The target is a DUF3168 domain-containing protein from Comamonas.

Target sequence: MEAILESTLKAICSRTFVTVAPSGTQTPFVVWQQTGGRDVSSWDNLPTKRHARVQISVWASTAMQAANIRAQIESTLRPQRSILCRPSAAHHMTYEPDTKLHGVQQVWEIWS

Starting minibinder: QHRLRRRFRIDLLLRDRRRRPVFDATFRTRDGPLRVRIRYDGDAGTLAIRVNGRTFIANAPRGRQVIDIPVEGNQIRIIATVRPN

Folding the sequences together gives this model.
């Protein structure tokens, strides 16, 4: 699951990082973080499906670029068949004043 | 001898929906002071982590995250626990 997500994100934006981006990273870049525990409450005979909750952040020098990359990520993840990807909330736009970067963040639910 | 020797730990207890400075301290190291300042954006679920003038951007959604920042032969480990407001 992580390898598929990372390769998908890197195909859209080559500067893709887990958890934290290095200082001075050129825009645009993507940072993602798995937040989820797995589902361990399976009491039936079926195998437990793996579930992850992932926050994906896009950072860019303009708000429009950040929004466009987020839209590309959504259009690529949603039709995936090897992993099921669904946004769990609307995206959120922000501005980071120390770096002067525009960010857009969205949480995804991923099943594999 | 291992050169990944100095690990400085910062524990943050955060509530979402807040935007504020959450840490400002200086660690003394063999290579000089290591000033660390952290700002949390609770609406975005992100941290801006400034170490001696360099800014790192990290995700901090609800739950517990471990963020490791290597700086000048040292490592800063941030354990961010974000709870609902």
């Amino acid at each position: 699951m992580e390898a598929i997500l990372e390769s998908t994100l890197k195909a859209i934006c080559s500067r893709t990082f887990v958890t934290v981006a290095p200082s001075g990273t050129q825009t645009p870049f993507v940072v993602w973080q798995q937040t989820g525990g797995r589902d361990v409450s399976s009491w039936d005979n079926l195998p437990t499906k793996r579930h992850a909750r992932v926050q994906i952040s896009v950072w860019a020098s303009t708000a429009m670029q950040a929004a466009n990359i987020r839209a590309q990520i959504e259009s690529t993840l949603r039709p995936q068949r090897s992993i099921l990807c669904r946004p769990s909330a609307a995206h959120h736009m922000t501005y980071e004043p120390d770096t002067k970067l525009h960010g857009v963040q969205q949480v995804w639910e991923i099943w594999s | 001898q291992h050169r990944l020797r100095r690990r400085f730990r910062i524990d943050l207890l955060l509530r979402d929906r807040r935007r504020r400075p959450v840490f400002d301290a200086t660690f003394r190291t063999r290579d000089g002071p290591l000033r660390v300042r952290i700002r949390y954006d609770g609406d975005a679920g992100t941290l801006a982590i400034r170490v001696n003038g360099r800014t790192f951007i990290a995700n901090a959604p609800r739950g517990r995250q471990v963020i490791d920042i290597p700086v000048e032969g040292n490592q800063i480990r941030i354990i961010a626990t974000v709870r609902p407001n």

Every structure and every effect on binding described here is a computational prediction, not a measurement.

## Variant 1

Consider A44Q/T46E. Relative to the starting binder, our initial working design, predicted affinity is sharply lowered. Binder A44 rests against target T94 and Q105 while its backbone hydrogen-bonds to target Q55, and binder T46 lies against target W59 and Q105. The variant has no reliable pose. Longer polar side chains may not fit this close approach.

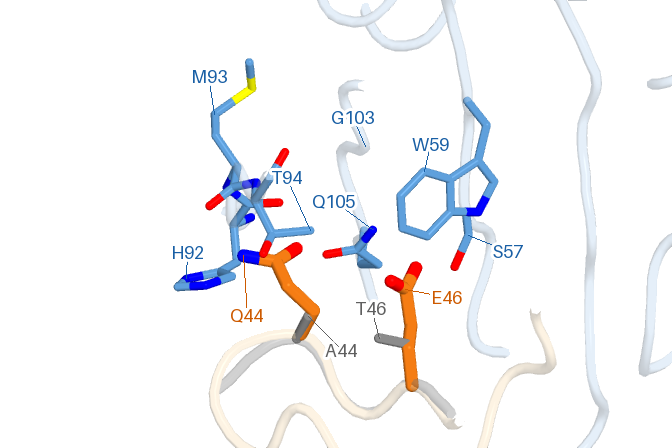
A44Q/T46E overlaid on the working design's pose, with old side chains gray, new ones orange and target residues, including W59, T94 and Q105, blue. These views use one predicted model apiece and draw its polar contacts as dashes; only those that persist from model to model count as bonds in the text.

## Variant 2

The binder is changed by R50S/A58L. What follows is a large predicted impairment of binding. Serine cannot keep the salt bridge from binder R50 to target D98, and leucine adds bulk where binder A58 meets target V20. Either could be responsible, and the new complex is too uncertain to inspect.

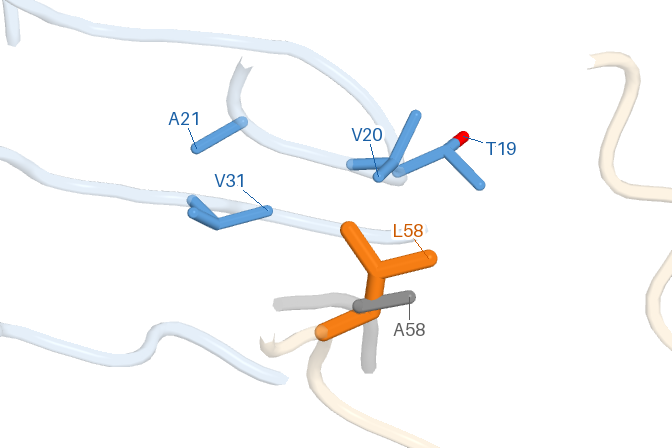
A58L overlaid on the working design's pose, near target T19, V20 and A21.

## Variant 3

When R50Q/F56G is modeled, the complex is destabilized. Binder Q50 only grazes target D98, the former salt-bridge partner. The ring of binder F56 lies against target P22 and S23, which glycine hardly reaches, and binder A44 and T46 also lose contact with target Q105. Aromatic rings pack well on proline, so both the missing ring and the missing charge plausibly matter.

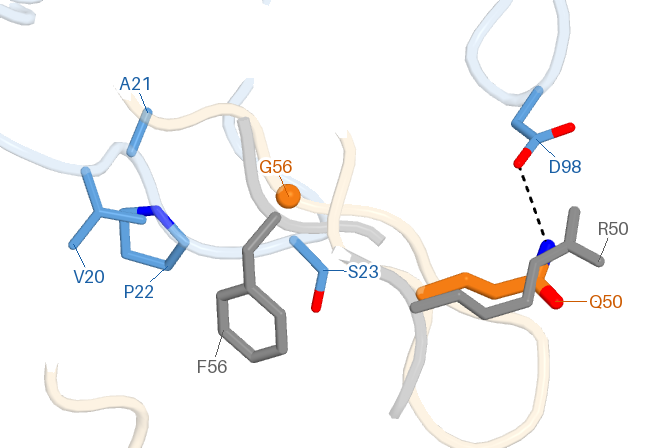
R50Q/F56G beside target P22, S23 and D98.

## Variant 4

For A44L/I57K, the predicted strength of binding shrinks greatly, and no dependable pose emerges. Binder I57 sits against target W59 and T99, with a backbone hydrogen bond to target A21. Lysine may pay for burying a charge there, while leucine may crowd the binder's loop at 44.

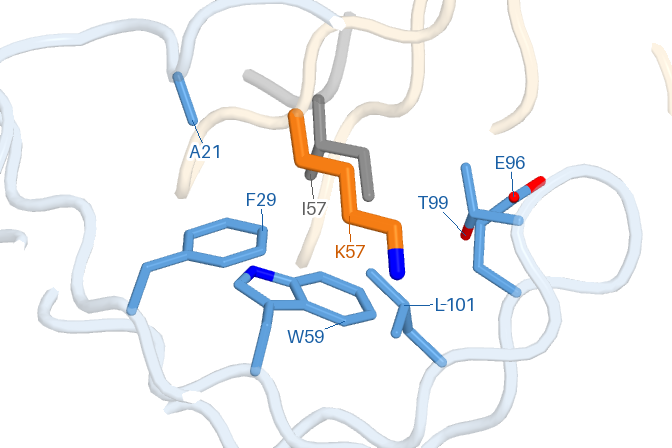
I57K overlaid on the working design's pose, near target F29, W59 and T99.

## Variant 5

Consider R54Q/T55N. Predicted affinity is much lower. In the working design, binder R54 just brushes target S23, and binder T55 leans on target T99. Asparagine lacks threonine's methyl group, which could matter for that packing, but the variant cannot be placed well enough to tell.

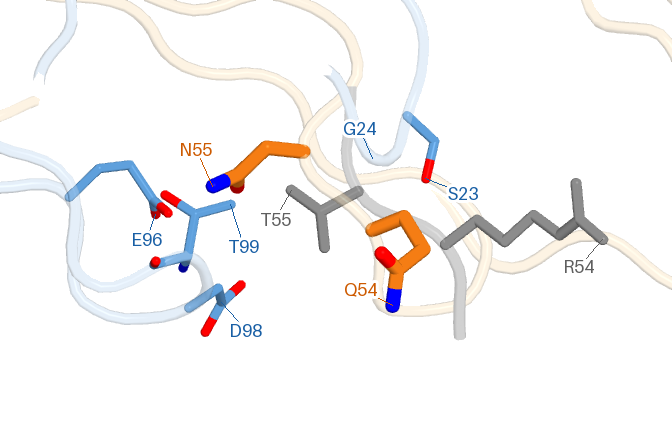
R54Q/T55N overlaid on the working design's pose, near target S23, D98 and T99.

## Variant 6

The binder is changed by T55K/D68F, and modeled binding is severely impaired. Lysine replaces the compact threonine beside target T99, and phenylalanine replaces an aspartate that scarcely reaches target V20. A positive charge near target D98 might look attractive, yet this pair yields no convincing complex.

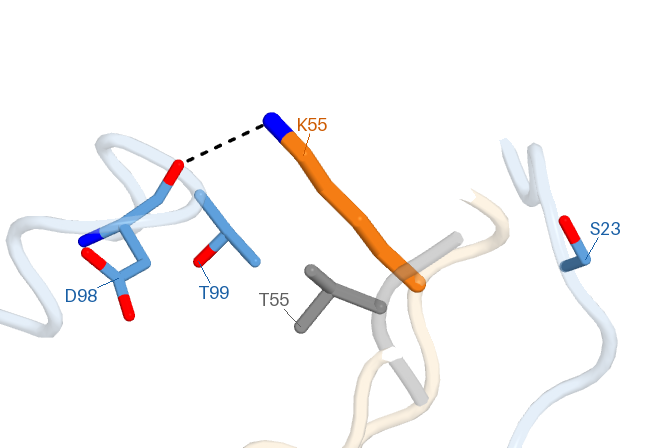
T55K beside target S23, D98 and T99.

## Variant 7

When R39K/R54L is modeled, the complex is strongly destabilized and its geometry is uncertain. Both binder arginines make only glancing contacts in the working design, R39 with target E96, P97 and D98, and R54 with target S23. Such light contacts do not explain so large a loss.

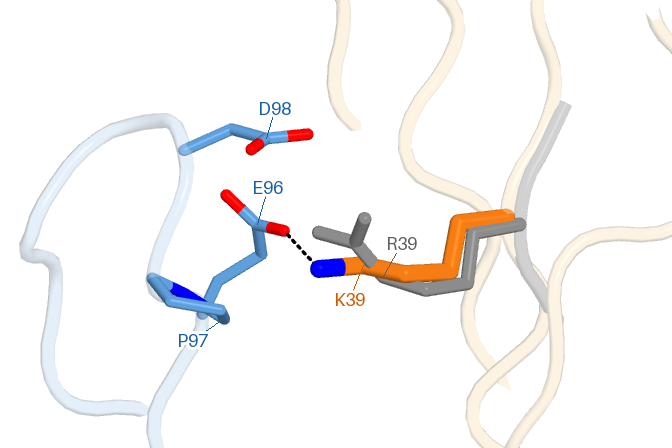
R39K beside target E96, P97 and D98.

## Variant 8

For N59Y/R62K, expected binding strength shrinks drastically, leaving no trustworthy pose. Binder N59 pairs backbone to backbone with target T19, and hydrogen-bonds to the backbones of target V31 and Q55 and the side chains of target Q55 and S57. Its small amide both donates and accepts, a role tyrosine is unlikely to fill. Binder R62 only skims target T35, so N59Y is the likelier cause, though it is not tested alone.

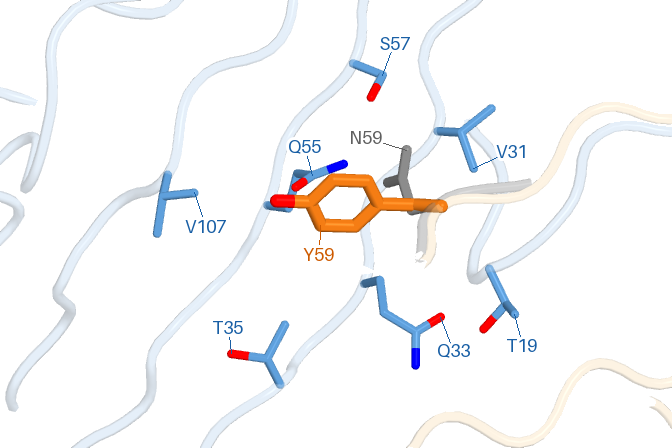
N59Y overlaid on the working design's pose, near target V31, Q33, Q55 and S57.

## Variant 9

Consider R19L/Q65L. Computed affinity is lowered. Binder R19, in a loop, is marginally in touch with target T94 and Y95, whereas leucine settles against target P97. However, binder position 65 lets go of target Q33, and binder N59 loses a hydrogen bond to target Q55. The new nonpolar contact apparently does not repay these losses.

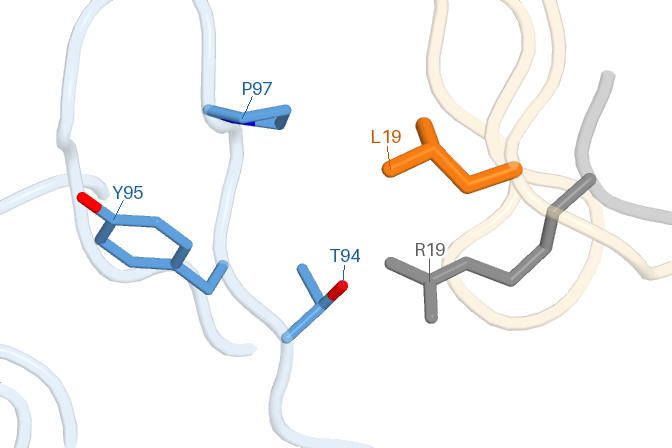
R19L beside target T94, Y95 and P97.

## Variant 10

The binder is changed by R28E/I57L. What follows is enhanced predicted binding, and this variant becomes the working design. Binder L57 keeps the backbone hydrogen bond to target A21 and the contact with target W59, while trading target T99 for F29 and E96. Leucine branches farther from the backbone than isoleucine, which may seat it better against the aromatic rings. Binder position 28 has no lasting target contact before or after, but its contribution cannot be excluded.

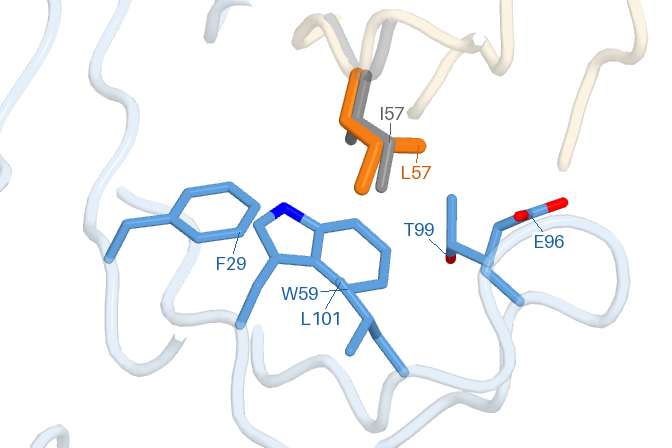
I57L beside target F29, W59, E96 and T99.

## Variant 11

When F56K/A58T is modeled, the complex is greatly destabilized, with no well-defined arrangement. Lysine removes the ring that covers target P22 and S23, and threonine puts a branched, polar group against target V20. Both flank binder L57, so either might disturb its backbone pairing.

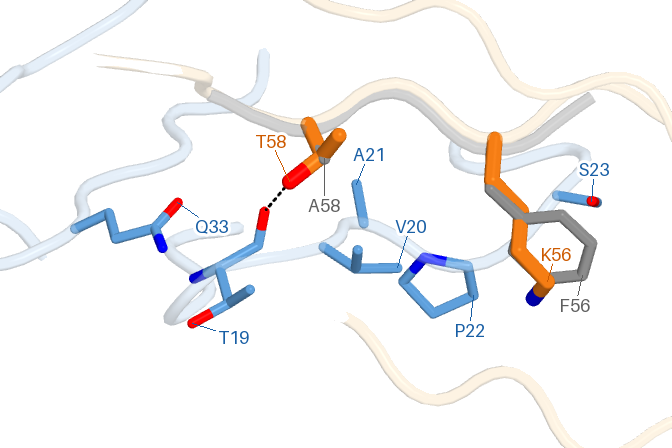
F56K/A58T beside target V20, A21, P22 and S23.

## Variant 12

For F56W/A58M, predicted binding strength shrinks. Binder W56 covers target V20 as well as P22 and S23, and binder M58 still meets V20. Binder R50 gains packing against target D98, and binder Q65 a hydrogen bond to target Q33. Yet binder D43 leaves target H92, and binder A44 and T46 leave target Q105. Extra bulk on one side may lift the other side away.

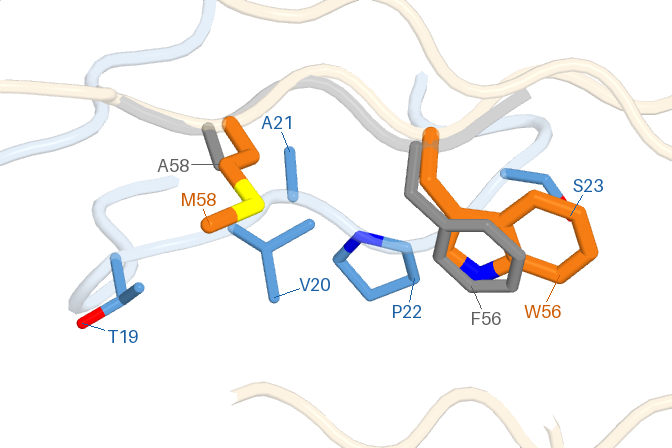
F56W/A58M beside target V20, P22 and S23.

## Variant 13

Consider L57V/A58L. Predicted affinity falls steeply, and the binder cannot be positioned with confidence. Valine is probably too short to reach target F29 and W59 as binder L57 does, while leucine at 58 may again crowd target V20.

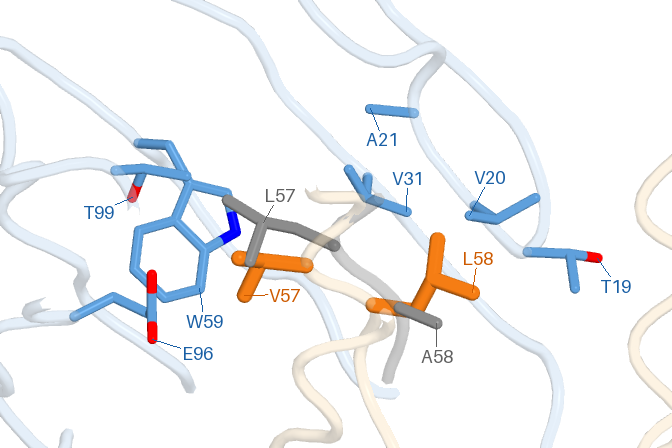
L57V/A58L overlaid on the working design's pose, near target V20, W59 and E96.

## Variant 14

The binder is changed by Q65H/I67V, and computed binding is impaired. Binder H65 stays against target Q33, adds a hydrogen bond to it and reaches target T35. Binder V67 touches target T19 and V20, as isoleucine does. The contacts do not account for the decline, although valine offers less nonpolar surface.

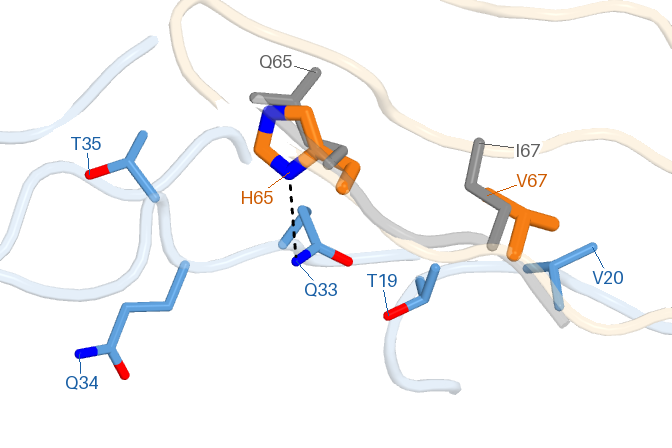
Q65H/I67V beside target T19, V20, Q33 and T35.

## Variant 15

When A48V/A58L is modeled, the complex is heavily destabilized and its pose is unresolved. Binder A48 lies against target E96 and binder A58 against target V20, and both sites may lack room for branching. Every variant carrying A58L fares far worse, which casts suspicion on that mutation without isolating it.

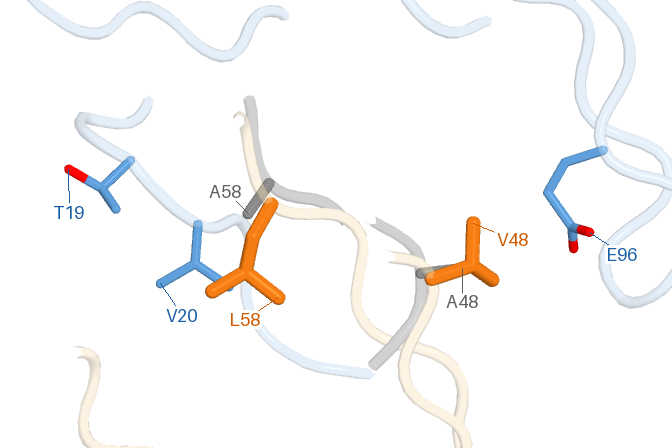
A48V/A58L overlaid on the working design's pose, near target T19, V20 and E96.

## Variant 16

For Q65N/I67L, predicted binding strength persists at about the same level, and the working design is retained. The shorter binder N65 hardly reaches target Q33, and binder L67 keeps target T19 but gives up V20. This binder strand seems to tolerate some loss of packing.

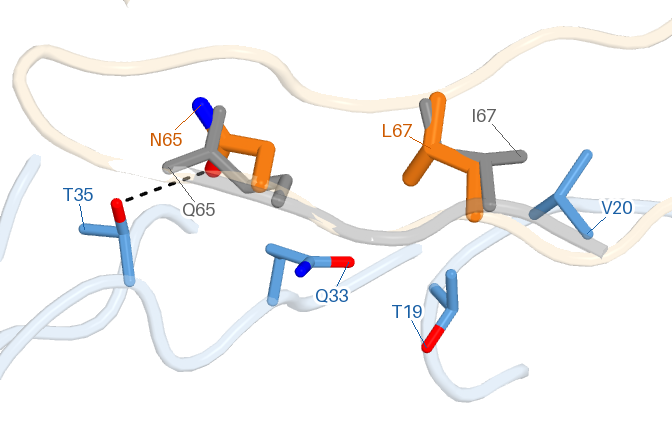
Q65N/I67L beside target T19, V20 and Q33.

## Variant 17

Consider D41Y/L57F. Expected affinity is lowered. Binder F57 keeps leucine's partners and adds target T99 and L101, while binder Q65, R83 and N85 gain contacts with target Q33, E96 and H92, respectively. But binder Y41 loses aspartate's hydrogen bond to target T94. Also gone are links the working design has by now formed: a hydrogen bond from binder R19 to target T94, and salt bridges from binder R39 to target E96 and D98. These polar losses may outweigh the gains.

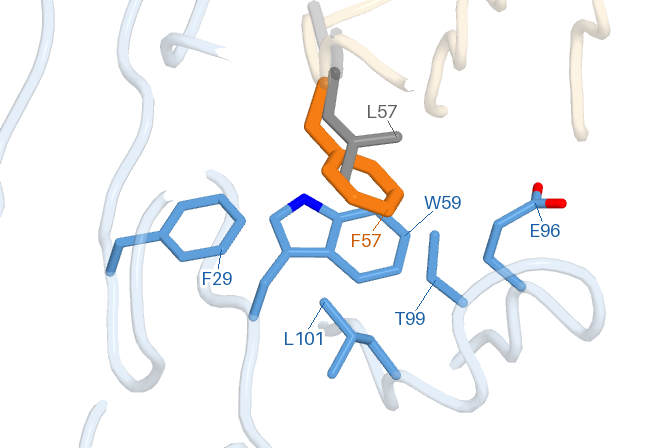
L57F beside target F29, W59, T99 and L101.

## Variant 18

The binder is changed by V22T/A25P. Predicted binding is enhanced, and both mutations join the working design. Neither loop position holds a contact with the target before or after. Elsewhere, binder Q65 gains a hydrogen bond to target Q33, and binder R19 loses its bond to target T94. Proline may stiffen the loop, and threonine may suit solvent better than valine, but the contacts leave the gain unexplained.

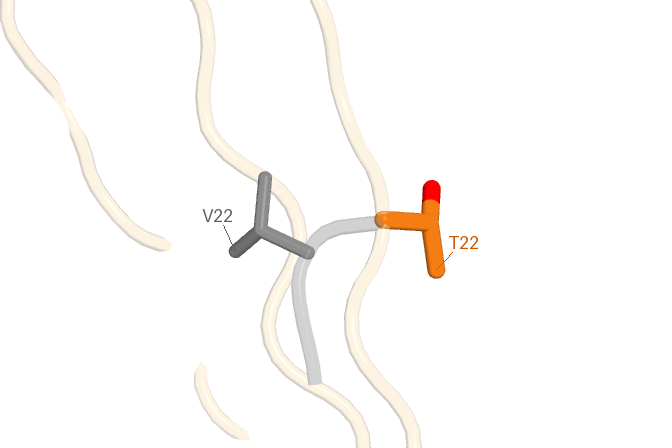
V22T, with no target residue near enough to be drawn.

## Variant 19

When A44G/T55S is modeled, the complex is severely destabilized, and no clear pose remains. Each mutation removes a methyl group, from a residue facing target T94 and Q105 in the first case and target T99 in the second. Lost packing or a more flexible backbone could be the cause.

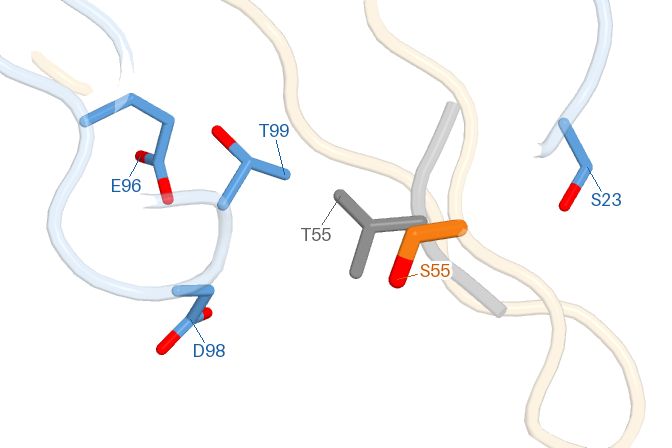
T55S beside target E96, D98 and T99.

## What the predictions favor

The best design is variant 18, which carries V22T/A25P/R28E/I57L. It is predicted to bind far better than the starting binder, with a confidently modeled interface.

Final sequence: QHRLRRRFRIDLLLRDRRRRPTFDPTFETRDGPLRVRIRYDGDAGTLAIRVNGRTFLANAPRGRQVIDIPVEGNQIRIIATVRPN

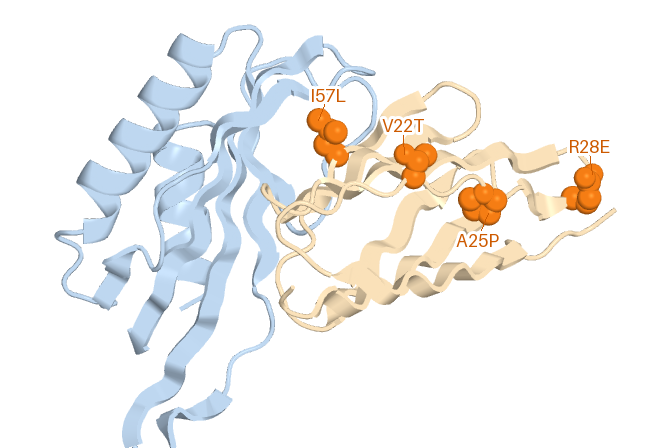
The final complex, with the target pale blue, the binder pale orange and the side chains of V22T/A25P/R28E/I57L as orange spheres.

The predictions favor a binder strand, residues 55 to 59, that pairs its backbone with target T19 and A21. Because mutations come in pairs, individual preferences are inferences. The strand does best with threonine at 55 against target T99, phenylalanine at 56 over target P22, leucine at 57 against target F29 and W59, alanine at 58 beside target V20, and asparagine at 59 to hydrogen-bond with target V31, Q55 and S57.

Around it, the favored binder keeps A44, G45, T46 and A48 small, and offers R39 to the acidic target E96 and D98. Binder P61, Q65 and I67 complete the interface, with some latitude at the last two.

The predictions argue against branched side chains at binder 58, a charged or shorter residue at 57, removing the ring at 56, and replacing binder A44, T55 or N59. They also discourage bulk that adds local contacts at the expense of others, while binder loops away from the interface can be worth varying.